# A nanobody against the AMP-binding protein of Actinobacillus delphinicola

Let's begin with the surface our nanobody covers on this AMP-binding protein. Helices and a neighboring strand form a largely hydrophobic patch, bordered by loops and charged side chains. All structures and outcomes here are computed, and none is measured.

Our target: MQHNKKFPLWQSEHFQQNEGLLEGVVPEDLVYLKDHFAEFPLVPGVVELQWAVDFIPRLIGCESVEIEKIQKLKYQKFLRPNDRFILKLKWLPEKQQVLFELKTVDENCASGTIKVNVLC

Our starting binder: QVQLVESGGGLAQAGGSLRLSCAASGRTRSIYSTAWFRQPPGKEREFVAAGYQFVDPTYYADSVKGRFTISRDNAKNTVYLQMNSLKPEDTAVYYCAAANLFGFGSEEEFRYWGQGTQVTVSS

The two are predicted to dock like this:
């Protein structure tokens, strides 16, 4: 069982050679929804970032991975309760970078490049 | 393996300013978030502000927005809380907390905690 208060409801998780594709749904009871914007219950960008970071060890196949820097980070649209979304991950071993993109069917929500140090 | 030490607390008058510091030592390389919490007298500890390694966004509790600013000096492994326009309601023990992940405002996300520093704001 995933931790519904801190995590998406993951519907599918698919990893194939240097790529990850995950489908998720934002639960209505996500703990972060009520404390970051007065007008709307929205997922904070750093929470979306952490959701991508959670899968880096599985994507790379190494439990000891440290972030060196994050580049080209963009938050274009916010996730809302009950939104369905896709998280795409791509490992570029030559550059030691993980690319992530989080989007709904209609909109790009977040993206960025995570430079890592792989300690395995 | 990470130690946090707060400093800069003390007595201030309403409308005044204080700057808190949180110095980190030990294995600080994988600390991705640092937050300030506070515990007013007789109340539960509450979130104040959060800042992050590698990324620019900062987050604040509604009660301190526009008055408090979190910032970071990576060369010193130190996070600051600049508190302006202080109110008696800001009286509390202020705690620095750190996590190995990009945590938001929930205490359970933060593994490492400082000892706390008292801030007292008189009218």
């Amino acid at each position: 069982m995933q931790h519904n208060k801190k995590f998406p409801l993951w519907q599918s998780e698919h990893f194939q050679q240097n790529e990850g594709l995950l489908e998720g749904v934002v639960p209505e009871d996500l703990v972060y929804l009520k404390d970051h914007f007065a007008e709307f219950p929205l997922v904070p960008g750093v929470v979306e970032l952490q959701w991508a970071v959670d899968f880096i060890p599985r994507l790379i196949g190494c439990e000891s991975v440290e972030i060196e820097k994050i580049q080209k980070l963009k938050y274009q649209k916010f996730l809302r309760p009950n939104d369905r979304f896709i998280l795409k991950l791509k490992w570029l071993p030559e550059k030691q970078q993980v690319l992530f993109e989080l989007k709904t069917v209609d909109e790009n929500c977040a993206s960025g490049t995570i430079k890592v140090n792989v300690l395995c | 393996q990470v130690q946090l030490v707060e400093s800069g607390g003390g007595l201030a008058q309403a409308g005044g300013s204080l700057r808190l510091s949180c110095a980190a030592s030990g294995r600080t390389r994988s600390i991705y978030s640092t937050a300030w919490f506070r515990q007013p007298p007789g109340k539960e500890r509450e979130f104040v502000a959060a800042g992050y390694q590698f990324v620019d966004p900062t987050y604040y509790a509604d009660s301190v927005k526009g008055r408090f600013t979190i910032s970071r000096d990576n060369a010193k492994n130190t996070v600051y809380l600049q508190m302006n326009s202080l109110k008696p309601e800001d009286t509390a023990v202020y705690y620095c907390a750190a996590a190995n992940l990009f945590g938001f405002g929930s205490e359970e996300e933060f593994r490492y905690w400082g000892q706390g520093t008292q801030v007292t704001v008189s009218s």

Numbering is sequential along each chain, following no antibody scheme. Each candidate makes substitutions in the best binder so far, our working design, and is compared with it.

## CDR3 and the helical face

We start with Leu101Ile+Phe104Tyr. Leu101 grazes target Gln50, while Phe104 rests against target Tyr32, Pro44 and Val47. After these substitutions, the binder is predicted to bind tighter, so we keep both. Ile101 settles against Gln50, and Tyr104 retains the ring's partners. Closer packing may help, though we cannot credit either substitution alone.

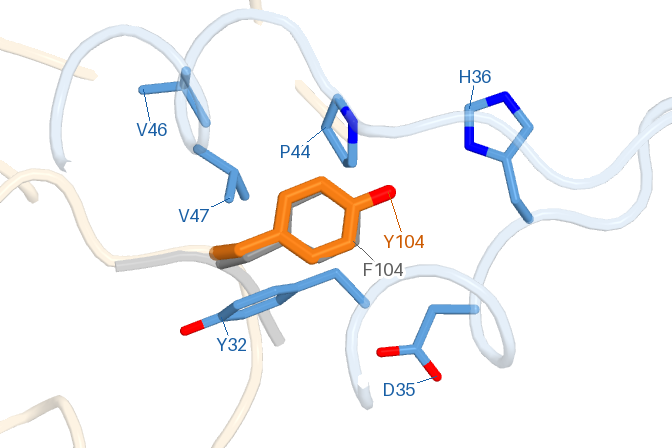
Phe104Tyr, with the old side chain gray and the new one orange, beside target Tyr32, Pro44 and Val47 in blue. Each close-up shows one of several predicted models, with close polar atoms joined by dashes; only those that persist from model to model count as bonds in the text.

Next comes Tyr59Phe+Phe102Ser. Tyr59, in CDR2, touches target Pro44 and Val46. Phe102 sits among target Leu49, Gln50, Val53, Ile67 and Ile70. Carrying this pair, the modelled complex appears far less stable. No reliable binding geometry emerges, perhaps because little serine leaves that hydrophobic pocket empty.

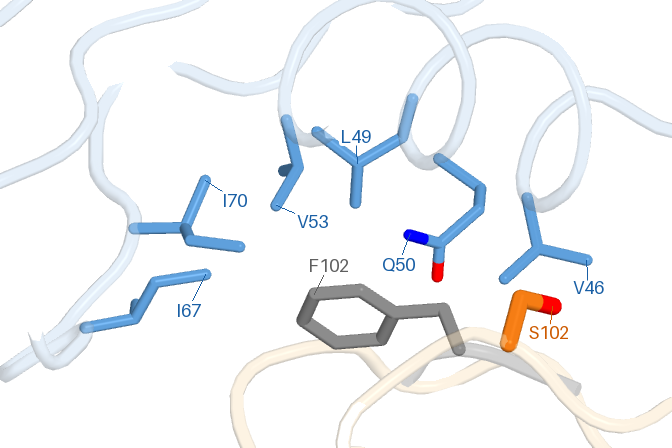
Phe102Ser among target Leu49, Val53, Ile67 and Ile70.

Now take Ser106Leu, where serine has no lasting target contact. The predicted effect is improved engagement, and we carry it forward. Leu106 reaches target Lys6, Val31 and Tyr32, presumably burying surface that serine leaves exposed.

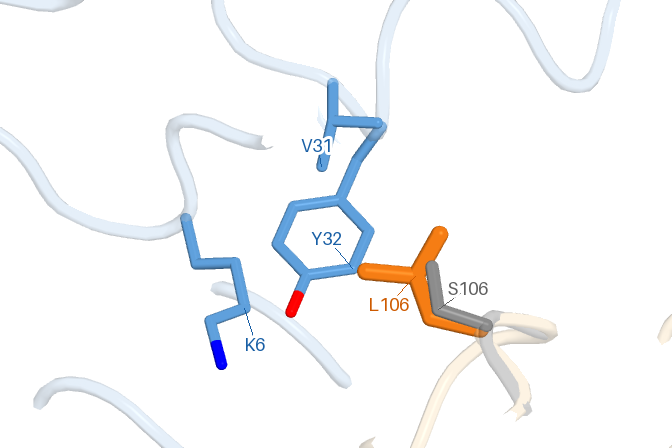
Ser106Leu beside target Lys6, Val31 and Tyr32.

## CDR1 and neighboring contacts

Consider Ser30Tyr+Tyr52Arg+Tyr59Val. Ser30 brushes target Glu66. In CDR2, both tyrosines touch target Val46, and Tyr59 also hydrogen-bonds to its backbone and contacts Pro44. Judged against the working design, the predicted hold is much looser. Tyr30 meets Glu66 and Arg52 still touches Val46, but Val59 merely skims target Phe37. Losing Tyr59's interactions is one plausible cause, and placing charge beside Val46 is another.

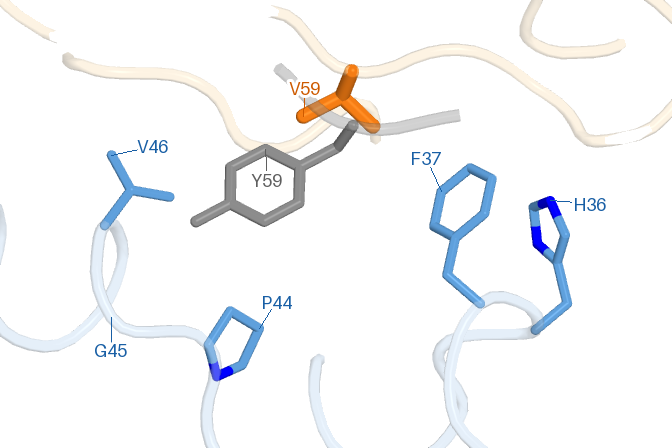
Tyr59Val near target Phe37, Pro44 and Val46.

In Arg27Gly+Arg29Ser, we replace Arg27, which forms a salt bridge with target Glu66, and Arg29, which hardly reaches it. Honestly, the prediction looks like a wash, so the working design stays. Gly27 loses contact while Ser29 hydrogen-bonds to Glu66, possibly compensating.

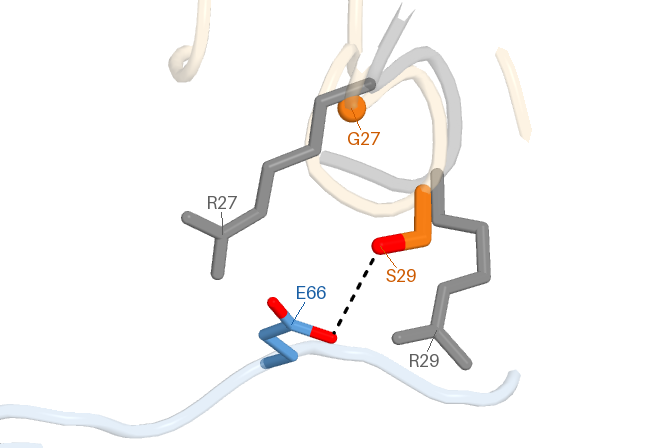
Arg27Gly+Arg29Ser beside target Glu66.

What about Tyr32Met+Tyr104His? Binder Tyr32 lies against target Ile67 and hydrogen-bonds to its backbone. Tyr104 currently touches target Tyr32, Asp35, Pro44, Val46 and Val47. Applied to the working design, the pair is expected to disfavor binding. Met32 keeps the packing without the hydrogen bond, and the smaller His104 loses Asp35. Either loss could matter.

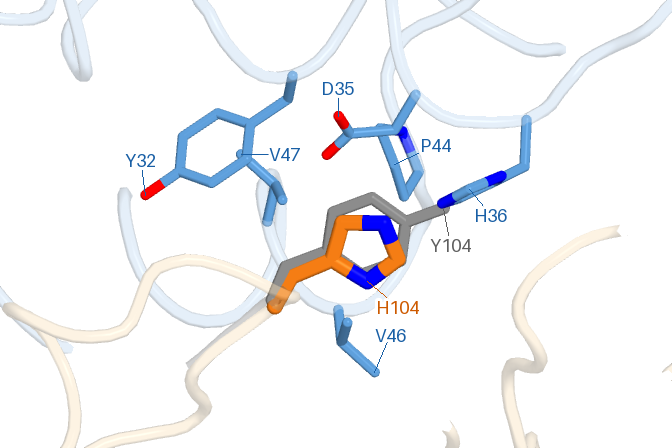
Tyr104His near target Tyr32, Asp35 and Pro44.

## The hydrophobic pocket and its surroundings

Phe102Leu+Leu106Glu changes the pocket phenylalanine and the leucine covering target Lys6, Val31 and Tyr32. Afterward, the binder is predicted to bind far more loosely. Leu102 contacts target Val46, Leu49 and Gln50 but misses Val53, Ile67 and Ile70, while Glu106 keeps only Val31. Both sites seem to give up hydrophobic packing.

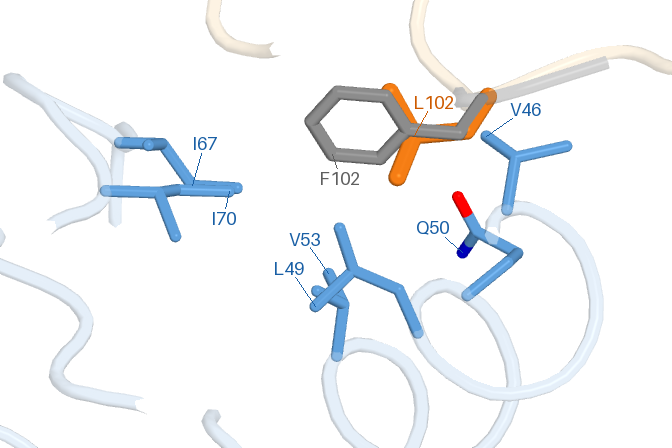
Phe102Leu among target Val46, Leu49, Gln50 and Val53.

Tyr52Phe+Phe102Asn alters the ring against target Val46 and the ring in the pocket. With these substitutions, the computed complex appears much less stable. Phe52 still touches Val46. Asn102 adds a hydrogen bond to target Gln50 but abandons Leu49, Val53, Ile67 and Ile70, suggesting that a polar bond poorly replaces nonpolar bulk here.

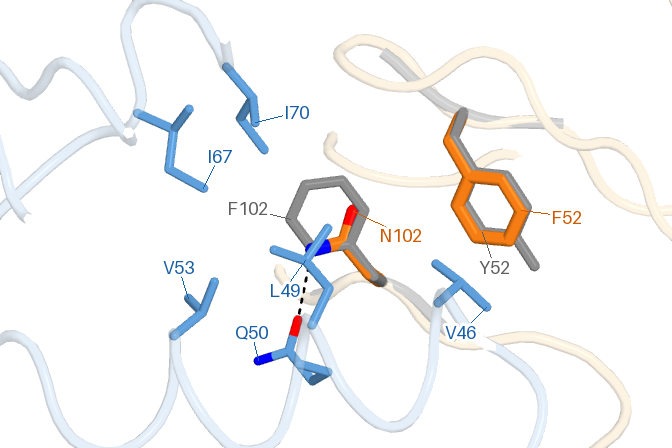
Tyr52Phe+Phe102Asn near target Val46, Leu49 and Gln50.

Now we have Tyr59Lys+Phe102Ser+Leu106Tyr. The original residues engage, respectively, target Pro44 and Val46, the pocket, and the patch around target Val31. Predicted engagement is sharply reduced. The binder finds no dependable placement, so we cannot read new contacts, although disturbing all these packing sites together is a plausible cause.

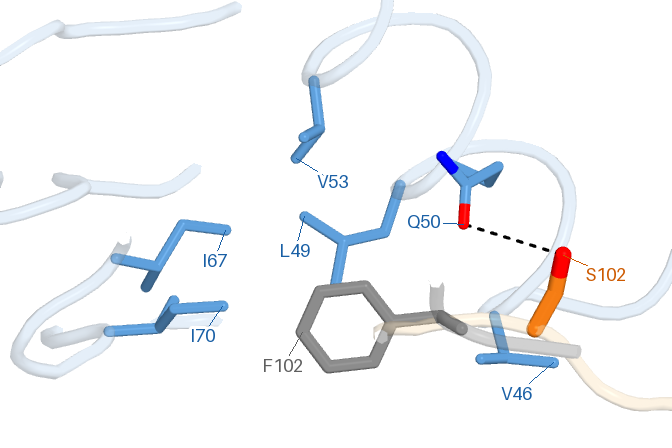
Phe102Ser beside target Leu49, Gln50 and Ile70.

Tyr32Phe+Ile101Gly replaces the binder tyrosine bonded to target Ile67's backbone and the isoleucine against target Gln50. Compared with the working design, this candidate's modelled hold is far looser. Phe32 touches Ile67 but lacks the bonding hydroxyl, and Gly101 scarcely meets Gln50. Binder Phe54, Val55 and Tyr59 also lose interactions, so the binder may sit differently.

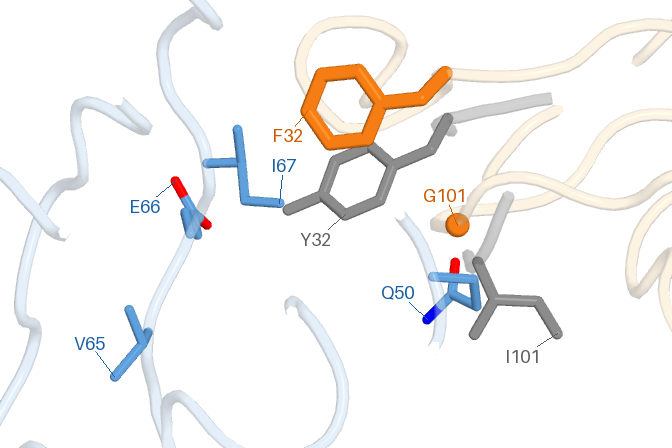
Tyr32Phe+Ile101Gly near target Gln50 and Ile67.

Phe102Leu+Glu108His changes the pocket ring and a glutamate that hydrogen-bonds to target Asn4 and forms a salt bridge with target Lys6. Frankly, this prediction looks like a big step backward. Leu102 again misses target Val53, Ile67 and Ile70, and His108 offers only a hydrogen bond to Lys6. An underfilled pocket probably contributes, as may the lost charge pair.

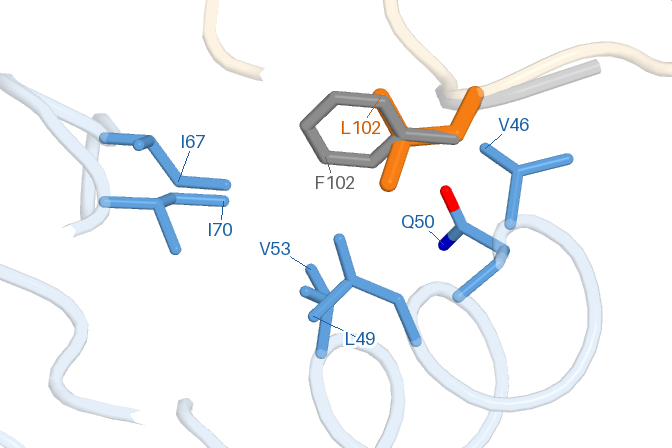
Phe102Leu beside target Val53, Ile67 and Ile70.

Turn to Tyr52Phe+Tyr104Arg. Both tyrosines touch target Val46, and Tyr104 also covers target Tyr32, Asp35, Pro44 and Val47. Introduced into the working design, the pair is predicted to disfavor binding. Phe52 keeps its partner, Arg104 retains only Tyr32 and Val46, and binder Tyr59 loses its hydrogen bond to Val46. These losses may explain the result, but we cannot separate the substitutions.

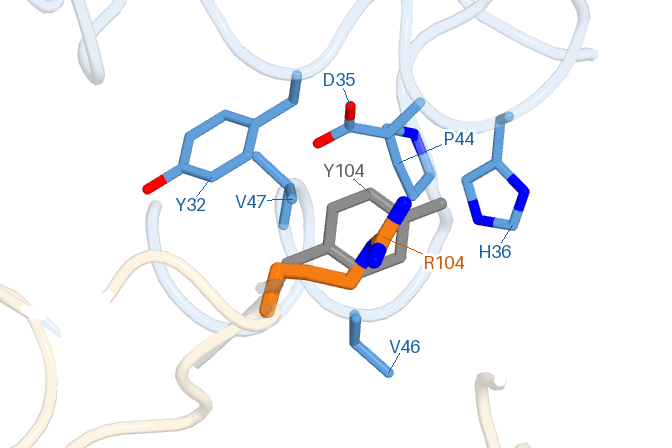
Tyr104Arg near target Tyr32, Pro44 and Val46.

Gly103Ala adds a methyl group at a CDR3 position without a persistent partner. After it, the binder is expected to bind about as before, and we retain glycine. Ala103 only grazes target Val46, apparently too lightly to matter.

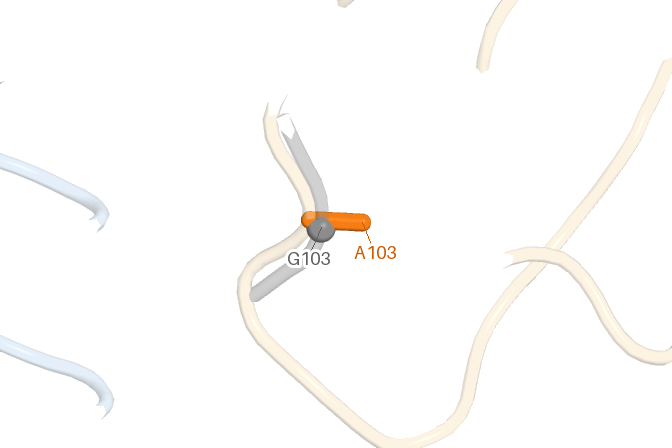
Gly103Ala, with no target residue close enough to draw.

## CDR2 and the target strand

Our next candidate is Tyr32Phe+Tyr52Asp+Phe54His. Binder Tyr32 bonds to target Ile67, Tyr52 touches target Val46, and Phe54 lies along the target strand from Ile67 to Ile70. Carrying this combination, the modelled complex appears far less stable. No trustworthy arrangement emerges. Removing a bonding hydroxyl while bringing polar groups to nonpolar partners may be responsible.

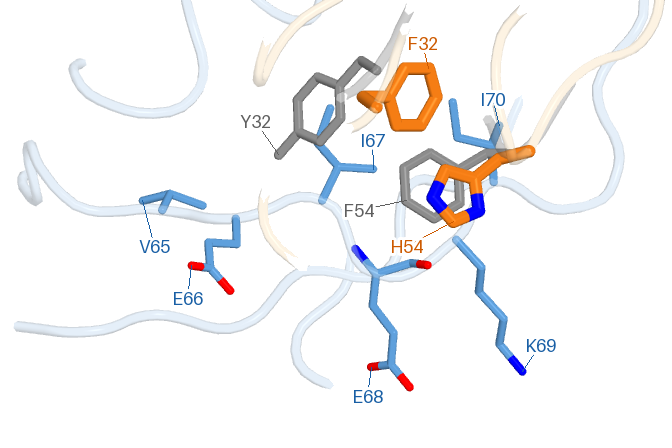
Tyr32Phe+Phe54His along target Val65 through Ile70.

Then comes Phe54Leu+Pro57Asp+Gly105Asn. Phe54 covers that same strand, Pro57 brushes target Tyr75, and Gly105, in CDR3, has no regular partner. Predicted engagement improves, and this becomes our working design. Leu54 keeps only target Ile67, but Asp57 rests against Tyr75 and hydrogen-bonds to it, while Asn105 hydrogen-bonds to target Asp35. Binder Phe102 also gains target Val46. These additions may outweigh the reduced strand packing and the contacts lost by binder Tyr104 and Glu108, though no substitution is isolated.

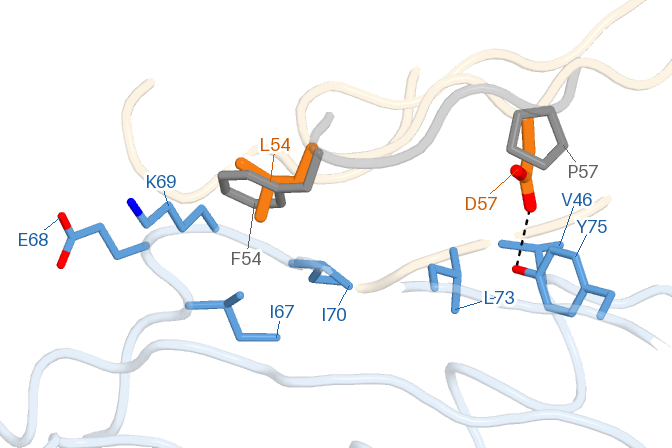
Phe54Leu+Pro57Asp near target Ile67, Ile70 and Tyr75.

Leu54Met now replaces the leucine touching target Ile67. Judged against the working design, the predicted hold is neither firmer nor looser, so leucine stays. Met54 additionally reaches target Lys69, and binder Arg29 gains a salt bridge with target Glu66. The contacts alone don't explain the unchanged result.

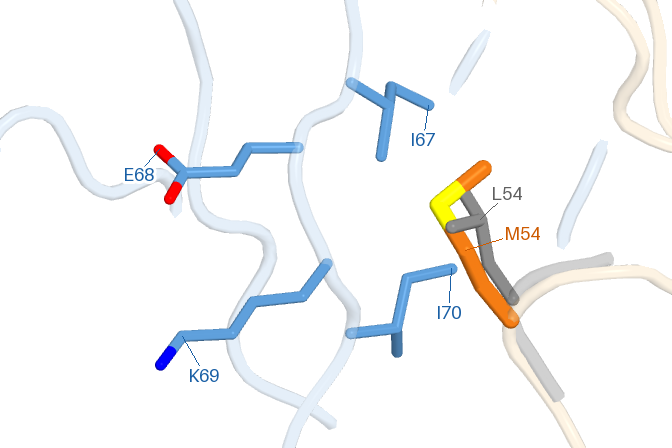
Leu54Met along target Ile67 through Ile70.

## CDR3 and the charged rim

Take Phe102Trp+Glu109Arg. Phe102 fills the pocket, while Glu109 touches and hydrogen-bonds to target Tyr32. Honestly, this mutant looks like a large step backward in predicted binding. Trp102 keeps most pocket contacts, but Arg109 leaves Tyr32 for target Lys6. Crowding by the larger ring, the lost hydrogen bond or repulsion between positive charges could each contribute.

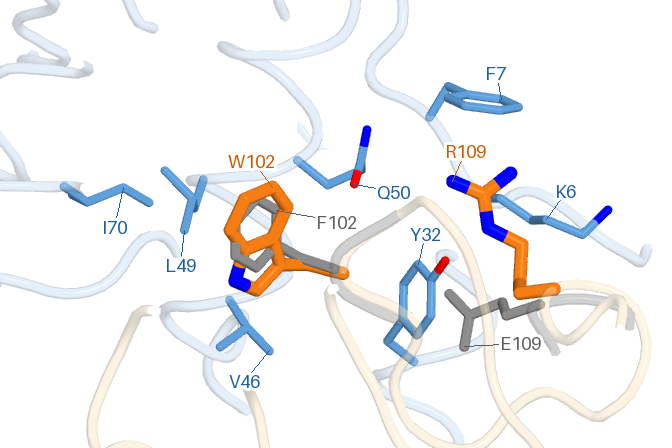
Phe102Trp+Glu109Arg near target Lys6, Tyr32, Leu49 and Gln50.

Now consider Tyr104Arg alone, replacing the ring against target Tyr32, Pro44, Val46 and Val47. Applied to the working design, it is predicted to be roughly neutral for binding, and we keep tyrosine. Arg104 loses Val46 but forms a salt bridge with target Asp35, possibly an even trade. Its earlier setback may therefore reflect the accompanying Tyr52Phe or the different surrounding sequence.

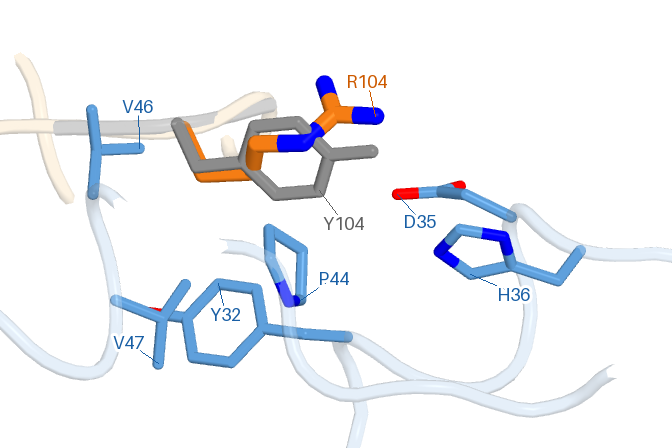
Tyr104Arg beside target Tyr32, Asp35, Pro44 and Val47.

## The whole interface

Our best design carries Phe54Leu+Pro57Asp+Leu101Ile+Phe104Tyr+Gly105Asn+Ser106Leu, and its predicted binding is far better than that of the starting binder.

Its sequence: QVQLVESGGGLAQAGGSLRLSCAASGRTRSIYSTAWFRQPPGKEREFVAAGYQLVDDTYYADSVKGRFTISRDNAKNTVYLQMNSLKPEDTAVYYCAAANIFGYNLEEEFRYWGQGTQVTVSS

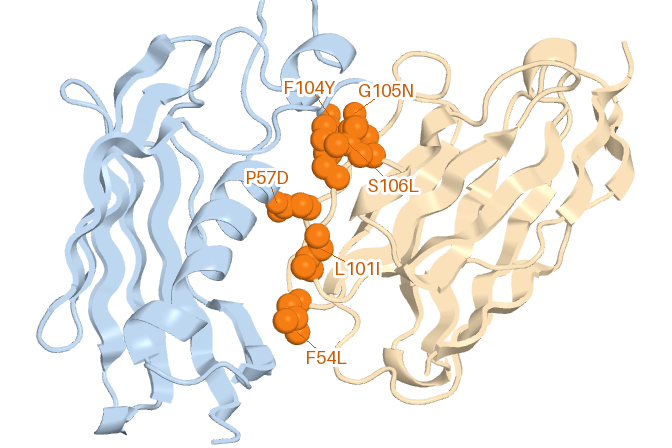
The final complex, with the target pale blue, the binder pale orange and the substituted side chains as orange spheres.

So what does this target want? At the center, the predictions favor phenylalanine at binder position 102, among target Leu49, Val53, Ile67 and Ile70. Every candidate replacing it fares far worse, although each also carries other substitutions. Our cleanest evidence supports hydrophobic Leu106 against target Lys6, Val31 and Tyr32.

Around that center, the predictions favor keeping binder Tyr32 and Tyr59, which hydrogen-bond to the target backbone, Tyr52 against target Val46, and acidic Glu108 and Glu109 facing target Lys6 and Tyr32. Binder Ile101 adds packing, and Asp57 and Asn105 add hydrogen bonds, but their support comes only from combinations.

There is some latitude: binder position 54 accepts leucine or methionine, and position 104 accepts tyrosine or, in the final setting, arginine. The predictions argue against combinations that shrink or enlarge the pocket residue, strip the tyrosines of their bonds to the target backbone, or put charge at binder position 52.